Refining a nanobody against a YCII-related domain protein

The starting design is a 124-residue nanobody that sets its binding loops against the helices and strands of a YCII-related domain-containing protein from Actinomycetes. All structures and outcomes here are computed, so they are presumably reasonable guesses, not measurements.

Target sequence, possibly a single domain: MKYMLLINLNPKANEALTEEQQAAVGAAHEKLMALTKEAGELVAAEALSEPAKTTVVRVRDGRTATSEGPLVDAEEYFCGYYIVDVADKARAVELAAMIPDAQWSAVEVRPFFEMPEEG

Starting nanobody: QVQLVESGGGLVQTGDSLRLSCAASGRTGSIGIMGWFRQAPGKERELVAAILRAFGSTYYADFAKGRFTISRDNAKNMLYLRMSSLKPEDTAVYYCAASNKWYGSSLSGDADYWGQGTQVTVSS

Numbering runs sequentially along each chain, not by an antibody scheme. In the binder's CDR1, R27 forms a salt bridge with target E19. In CDR2, R53 pairs with target E30, while F55 lies against target H29, A45, E46, A47 and Y82. In CDR3, Y103 reaches among target I7, A47 and C79 and hydrogen bonds to target H29 and D101. Beside it, binder G104 and S106 hydrogen bond along the target stretch from L48 to K53. Each mutant is made from, and compared with, the best design so far, called the baseline.

What is the net effect on binding of R53M, F55I and G104K together?

Prediction: A net loss, and the mutant cannot be placed reliably. The changes remove the charge facing target E30, the ring against target H29 and Y82, and the glycine whose backbone pairs with target L48 and E50. Any of these could matter. The starting design remains the baseline.

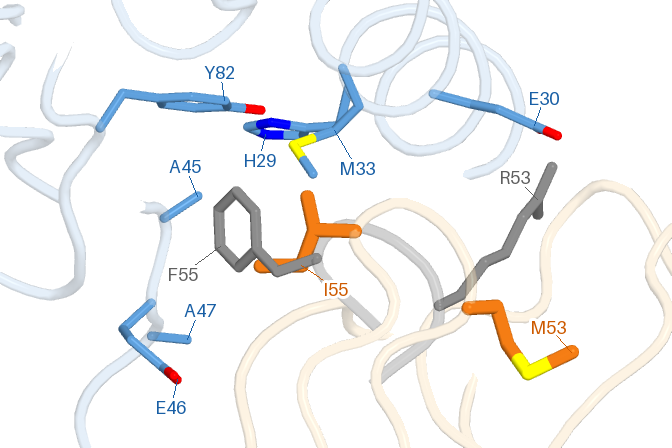
F55I and R53M near target H29, E30 and Y82, with old side chains gray, new ones orange and target residues blue. Here and below, any dashes link polar atoms that lie close in one sampled model; the text follows the consensus of the predictions, so the two can differ.

Do S30A and W102H raise binding?

Prediction: They do. Binder A30 touches target E19 as the serine did. Binder W102 lay against target G26, whereas H102 rests on V25. Binder Y103 also gains target V25, while binder L52 slips from target A47. A smaller ring may suit this helix better, though the changes are not separated here. Both carry forward.

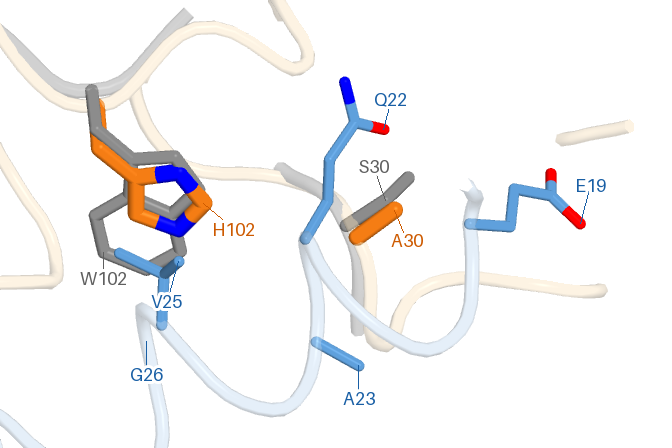
W102H and S30A beside target E19, V25 and G26.

Could A30S with G109S cost the binder some of its grip?

Prediction: No, the grip stays about as before. Binder position 30 meets target E19 either way, and position 109 has no lasting contact as glycine or serine. This suggests that H102 supplied the previous gain. The baseline is unchanged.

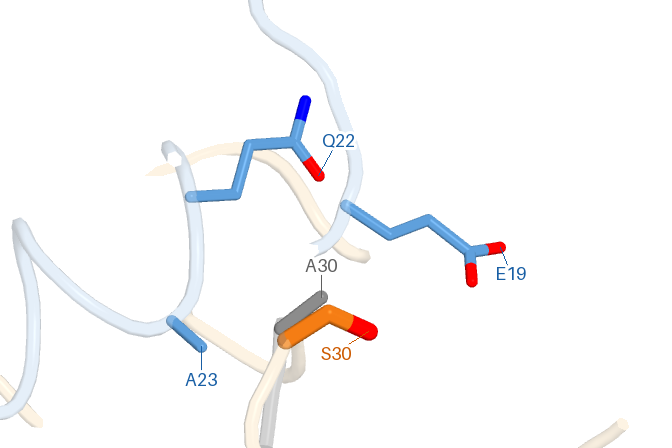
A30S beside target E19, Q22 and A23.

Do N100R and H102R raise, lower or preserve binding?

Prediction: They lower it. Binder R100 only grazes target E19 and Q22, much as the asparagine grazed Q22. Binder R102 keeps target V25 and adds a hydrogen bond to N14 and a salt bridge to D101. These contacts do not explain the loss, a reminder that added bonds need not improve a design. Neither change is kept.

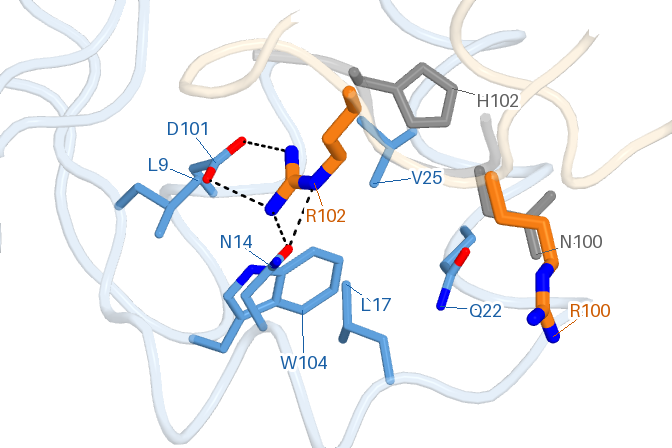
H102R and N100R among target N14, Q22, V25 and D101.

Were the binder to carry R53K and H102M, how would it fare?

Prediction: Likely worse than the baseline, with no dependable placement. Binder R53 lay against target G26 and paired with E30, while binder H102 rested on target V25. Lysine keeps the charge but not arginine's reach or flat tip, and methionine gives up the ring. Either could be responsible, and both are dropped.

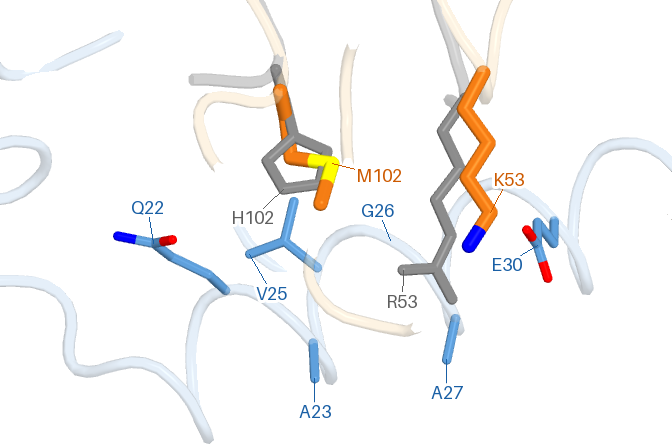
R53K and H102M near target V25, G26 and E30.

Do G29K, F55I and Y103F leave the target bound more firmly?

Prediction: No, far less firmly, and the mutant's position is uncertain. Binder G29 only brushed target A23, but F55 and Y103 both packed between target H29 and the strands. Altering both together may disturb the core of the interface, although no single change can be blamed. The baseline stands.

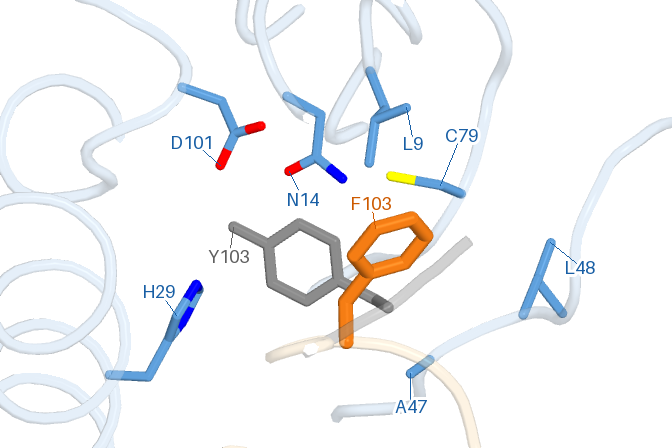
Y103F, overlaid on the earlier design's pose, near target H29, A47, C79 and D101.

What is the net effect of A30S with S106L?

Prediction: A large loss in binding, with no trustworthy arrangement of the complex. Binder S106 bonded to target E50 through a backbone contact and also hydrogen bonded to target K53. Leucine brings greasy bulk and no hydroxyl to that charged spot. Since A30S appeared harmless earlier, S106L is the likelier cause. The mutant is set aside.

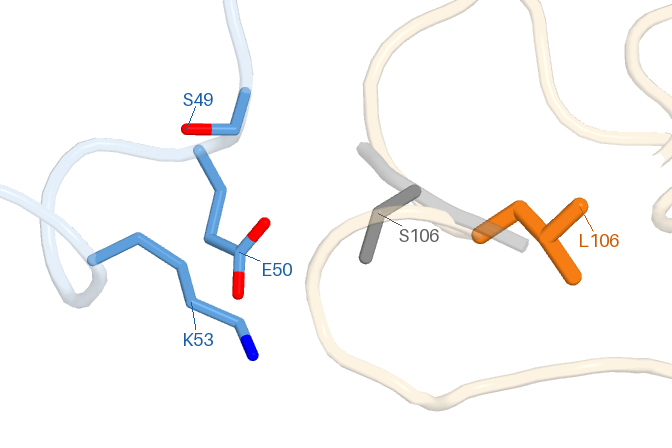
S106L beside target S49, E50 and K53.

Do R27N, G29K and L52N raise binding?

Prediction: They do. Binder N27 still touches target E19 but gives up the salt bridge. Where glycine offered almost nothing, binder K29 lies along target A23 and forms a salt bridge with E30. Binder position 52 stays marginal to target A47, and binder A30 shifts from target E19 to Q22 and A23. The lysine's reach to an acidic partner is a plausible source of the gain, but it is not isolated. All three carry forward.

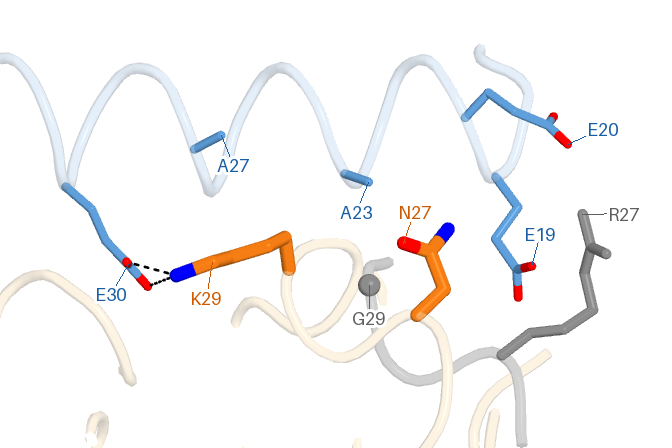
G29K and R27N along target E19, A23 and E30.

Could K101P with Y113M cost the binder some grip?

Prediction: Yes, the grip loosens greatly, and no clear docking emerges. Binder K101 had a salt bridge to target E50, and binder Y113 a hydrogen bond to target E19. Neither replacement has the polar group for that job, and proline may also distort CDR3. Both are discarded.

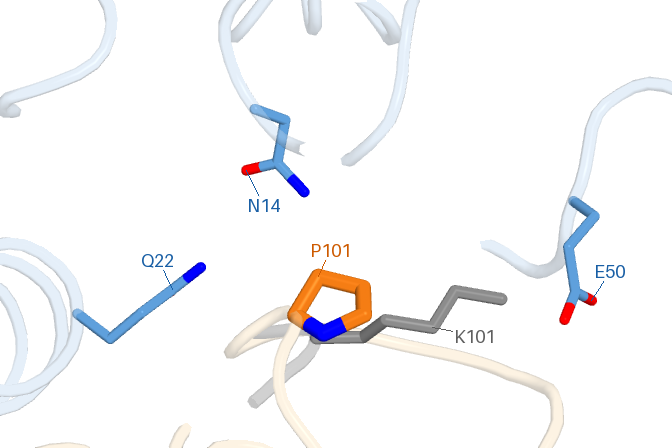
K101P, overlaid on the earlier design's pose, near target N14, Q22 and E50.

Do Y103F and D110S raise, lower or preserve binding?

Prediction: They raise it. Without its hydroxyl, binder F103 loses the hydrogen bonds to target H29 and D101, yet still sits against I7, H29, A47 and C79 and adds G80. Binder K101 gains a salt bridge to target E15, and binder S106 gains hydrogen bonds to target E50. Binder position 110 makes no steady contact before or after. The pocket may prefer a nonpolar occupant, or removing a negative charge may help against this acidic surface. Both changes join the baseline.

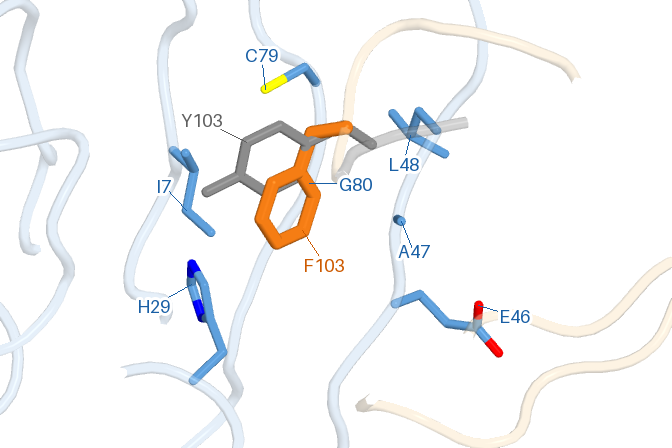
Y103F among target I7, H29, A47, C79 and G80.

How would the binder fare with N100Y and H102I?

Prediction: Likely far worse than the baseline. Binder Y100 presses more closely on target Q22, and binder I102 meets target V25 and H29. However, the histidine's hydrogen bond to the backbone of target Q22 disappears, as does the salt bridge from binder K29 to target E30. The added packing apparently fails to repay those losses. Neither change is kept.

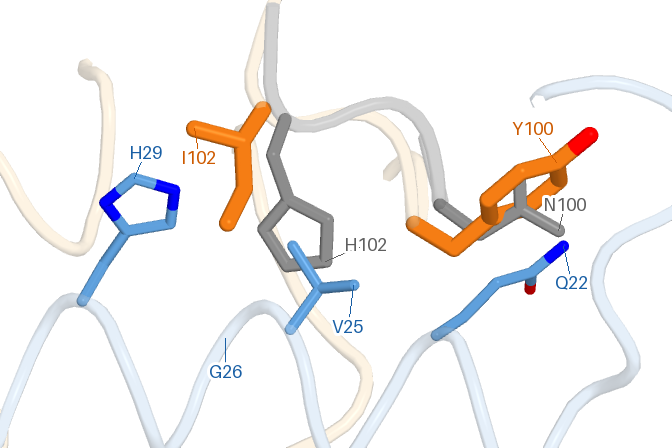
H102I and N100Y against target Q22, V25 and H29.

Is the target held more firmly with the reversions K29G and F103Y?

Prediction: No, less firmly. Binder G29 loses the lysine's packing and its salt bridge to target E30. Binder Y103 recovers its hydrogen bonds to target H29 and D101, while binder K101 loses its bridge to target E15. The result supports keeping K29 and F103 as a pair without saying which matters more, and the baseline retains both.

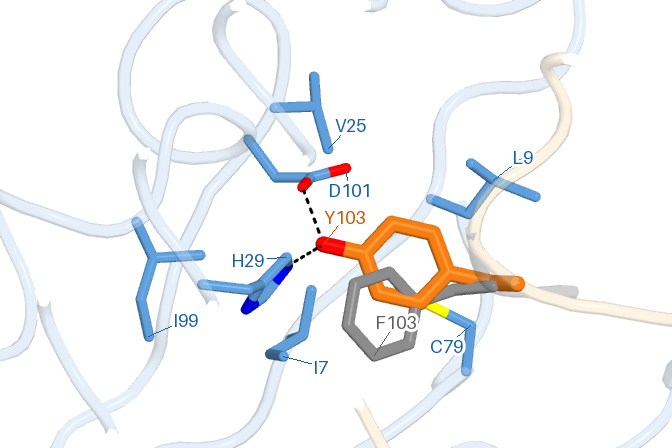
F103Y among target I7, L9, H29 and D101.

What is the net effect of F103L with G109S?

Prediction: A large gain in binding. Binder L103 keeps target I7 and A47 but no longer packs against H29, C79 or G80. Binder F55 regains target H29, and binder S57 loses its hydrogen bond to target E46. Binder S109 has no steady contact and was part of a neutral mutant earlier, so the leucine probably drives the gain. A compact aliphatic group may fit these nonpolar strand residues with less crowding than a ring. Both changes carry forward.

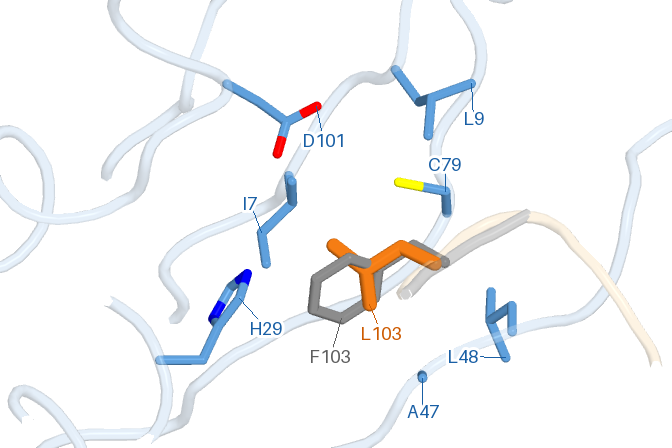
F103L among target I7, H29, A47 and C79.

Do N27L and R53Y raise binding?

Prediction: They don't; they lower it sharply, leaving the binder without a convincing placement. Binder N27 only skimmed target E19, E20 and A23, whereas binder R53 held a salt bridge to target E30 that tyrosine cannot make. Losing that bridge is a likely cause, though leucine beside glutamates may contribute. The baseline stands.

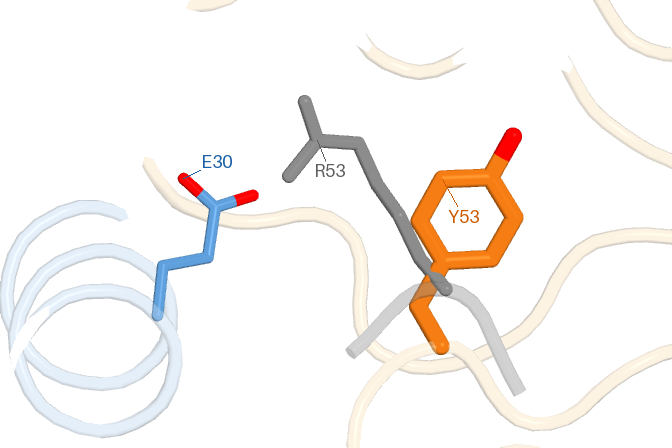
R53Y, overlaid on the earlier design's pose, beside target E30.

Could N27E with N100H cost the binder some grip?

Prediction: Yes, the grip loosens. Binder E27 settles on target A23, and binder H100 meets target Q22 as the asparagine did. Binder K101 stops packing against target E15. The new negative charge lies near target E19 and E20, so repulsion is one possible explanation. Both changes are dropped.

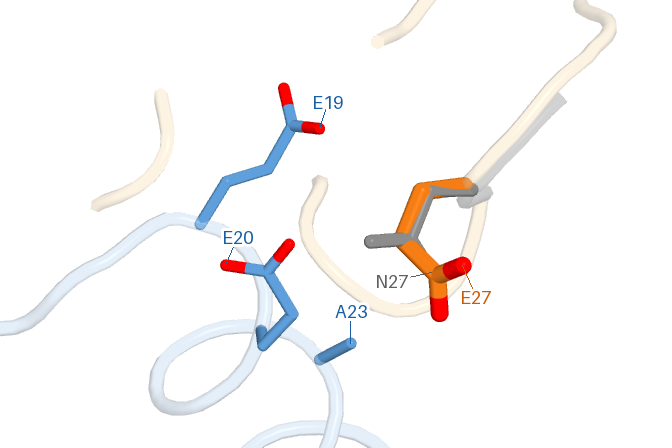
N27E near target E19, E20 and A23.

Do A54I and L103V raise, lower or preserve binding?

Prediction: They roughly preserve it. Binder V103 touches target I7 and A47 just as leucine does. Binder I54 fills in against target G26, H29 and E30, where alanine made little contact, but binder K29 loses its packing on E30. The changes may each be neutral or may offset one another. The baseline is unchanged.

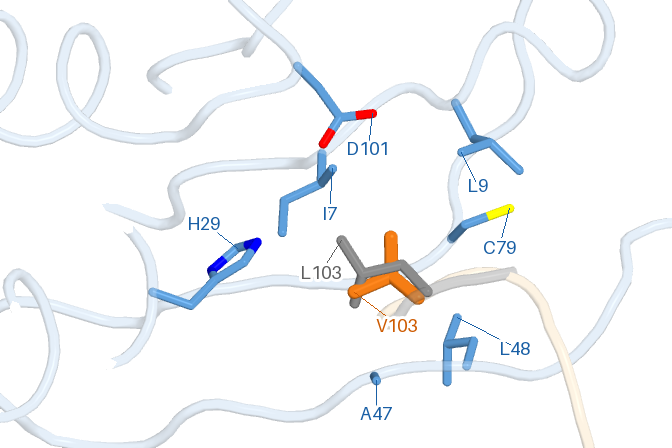
L103V among target I7, L9, A47 and C79.

Were the binder to carry K101R and S105P, how would it fare?

Prediction: Likely far worse than the baseline. Binder R101 only grazes target N14 and E15, losing the lysine's salt bridge to E15. Binder P105 makes as little contact as the serine did, but neighboring G104 loses its backbone hydrogen bond with target L48. Proline may bend the loop away from the strand, and either loss could matter. Neither change is kept.

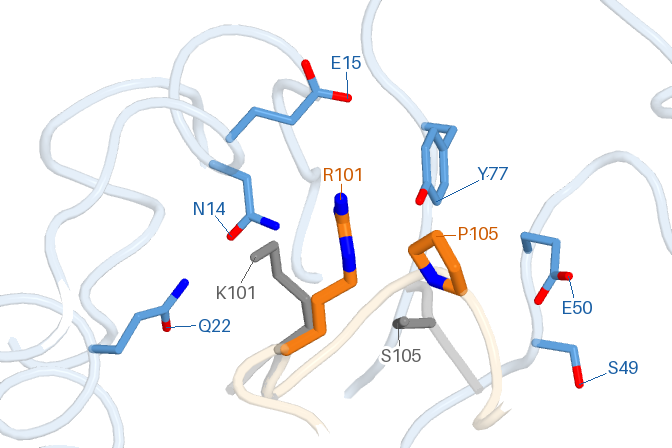
K101R and S105P near target N14, E15, E50 and Y77.

The best design overall is the baseline established by F103L and G109S, and it is predicted to bind far better than the start, with a confidently modelled interface. Relative to the start it carries R27N, G29K, S30A, L52N, W102H, Y103L, G109S and D110S.

Final nanobody: QVQLVESGGGLVQTGDSLRLSCAASGNTKAIGIMGWFRQAPGKERELVAAINRAFGSTYYADFAKGRFTISRDNAKNMLYLRMSSLKPEDTAVYYCAASNKHLGSSLSSSADYWGQGTQVTVSS

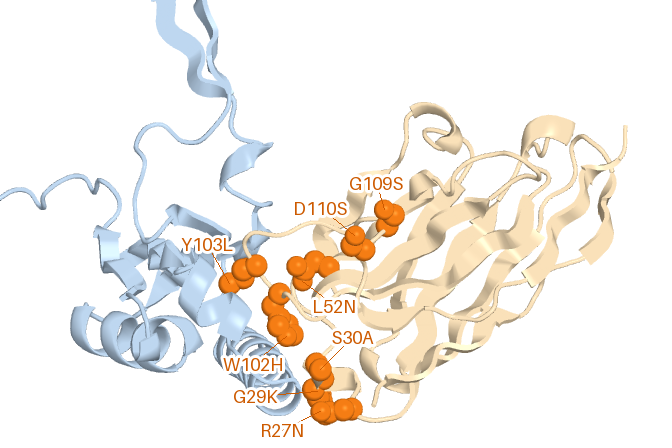
The final complex, with the target pale blue, the binder pale orange and side chains that differ from the start as orange spheres.

What does this target want from a binder? The predictions favor a nonpolar center, with a compact aliphatic side chain at binder position 103 against target I7 and A47. Leucine serves well, and valine does about as well alongside A54I. They also favor keeping aromatic F55 between the target's helix and strands, although it is never changed alone.

Around that center, the predictions favor positive charges facing the target's glutamates: binder K29 and R53 toward E30, and binder K101 toward E15. Polar contacts complete the modelled interface, with binder H102 bonding to the backbone of target Q22, binder Y113 to target E19, and the small binder residues G104 and S106 following target L48, E50 and K53.

The predictions disfavor mutants with proline at binder position 101 or 105, leucine at 106, larger side chains at 100, or glutamate at 27. Those replacing R53, K101 or H102 also fare worse, even when the charge is conserved. Because every mutant combines changes, these preferences are inferences about individual positions.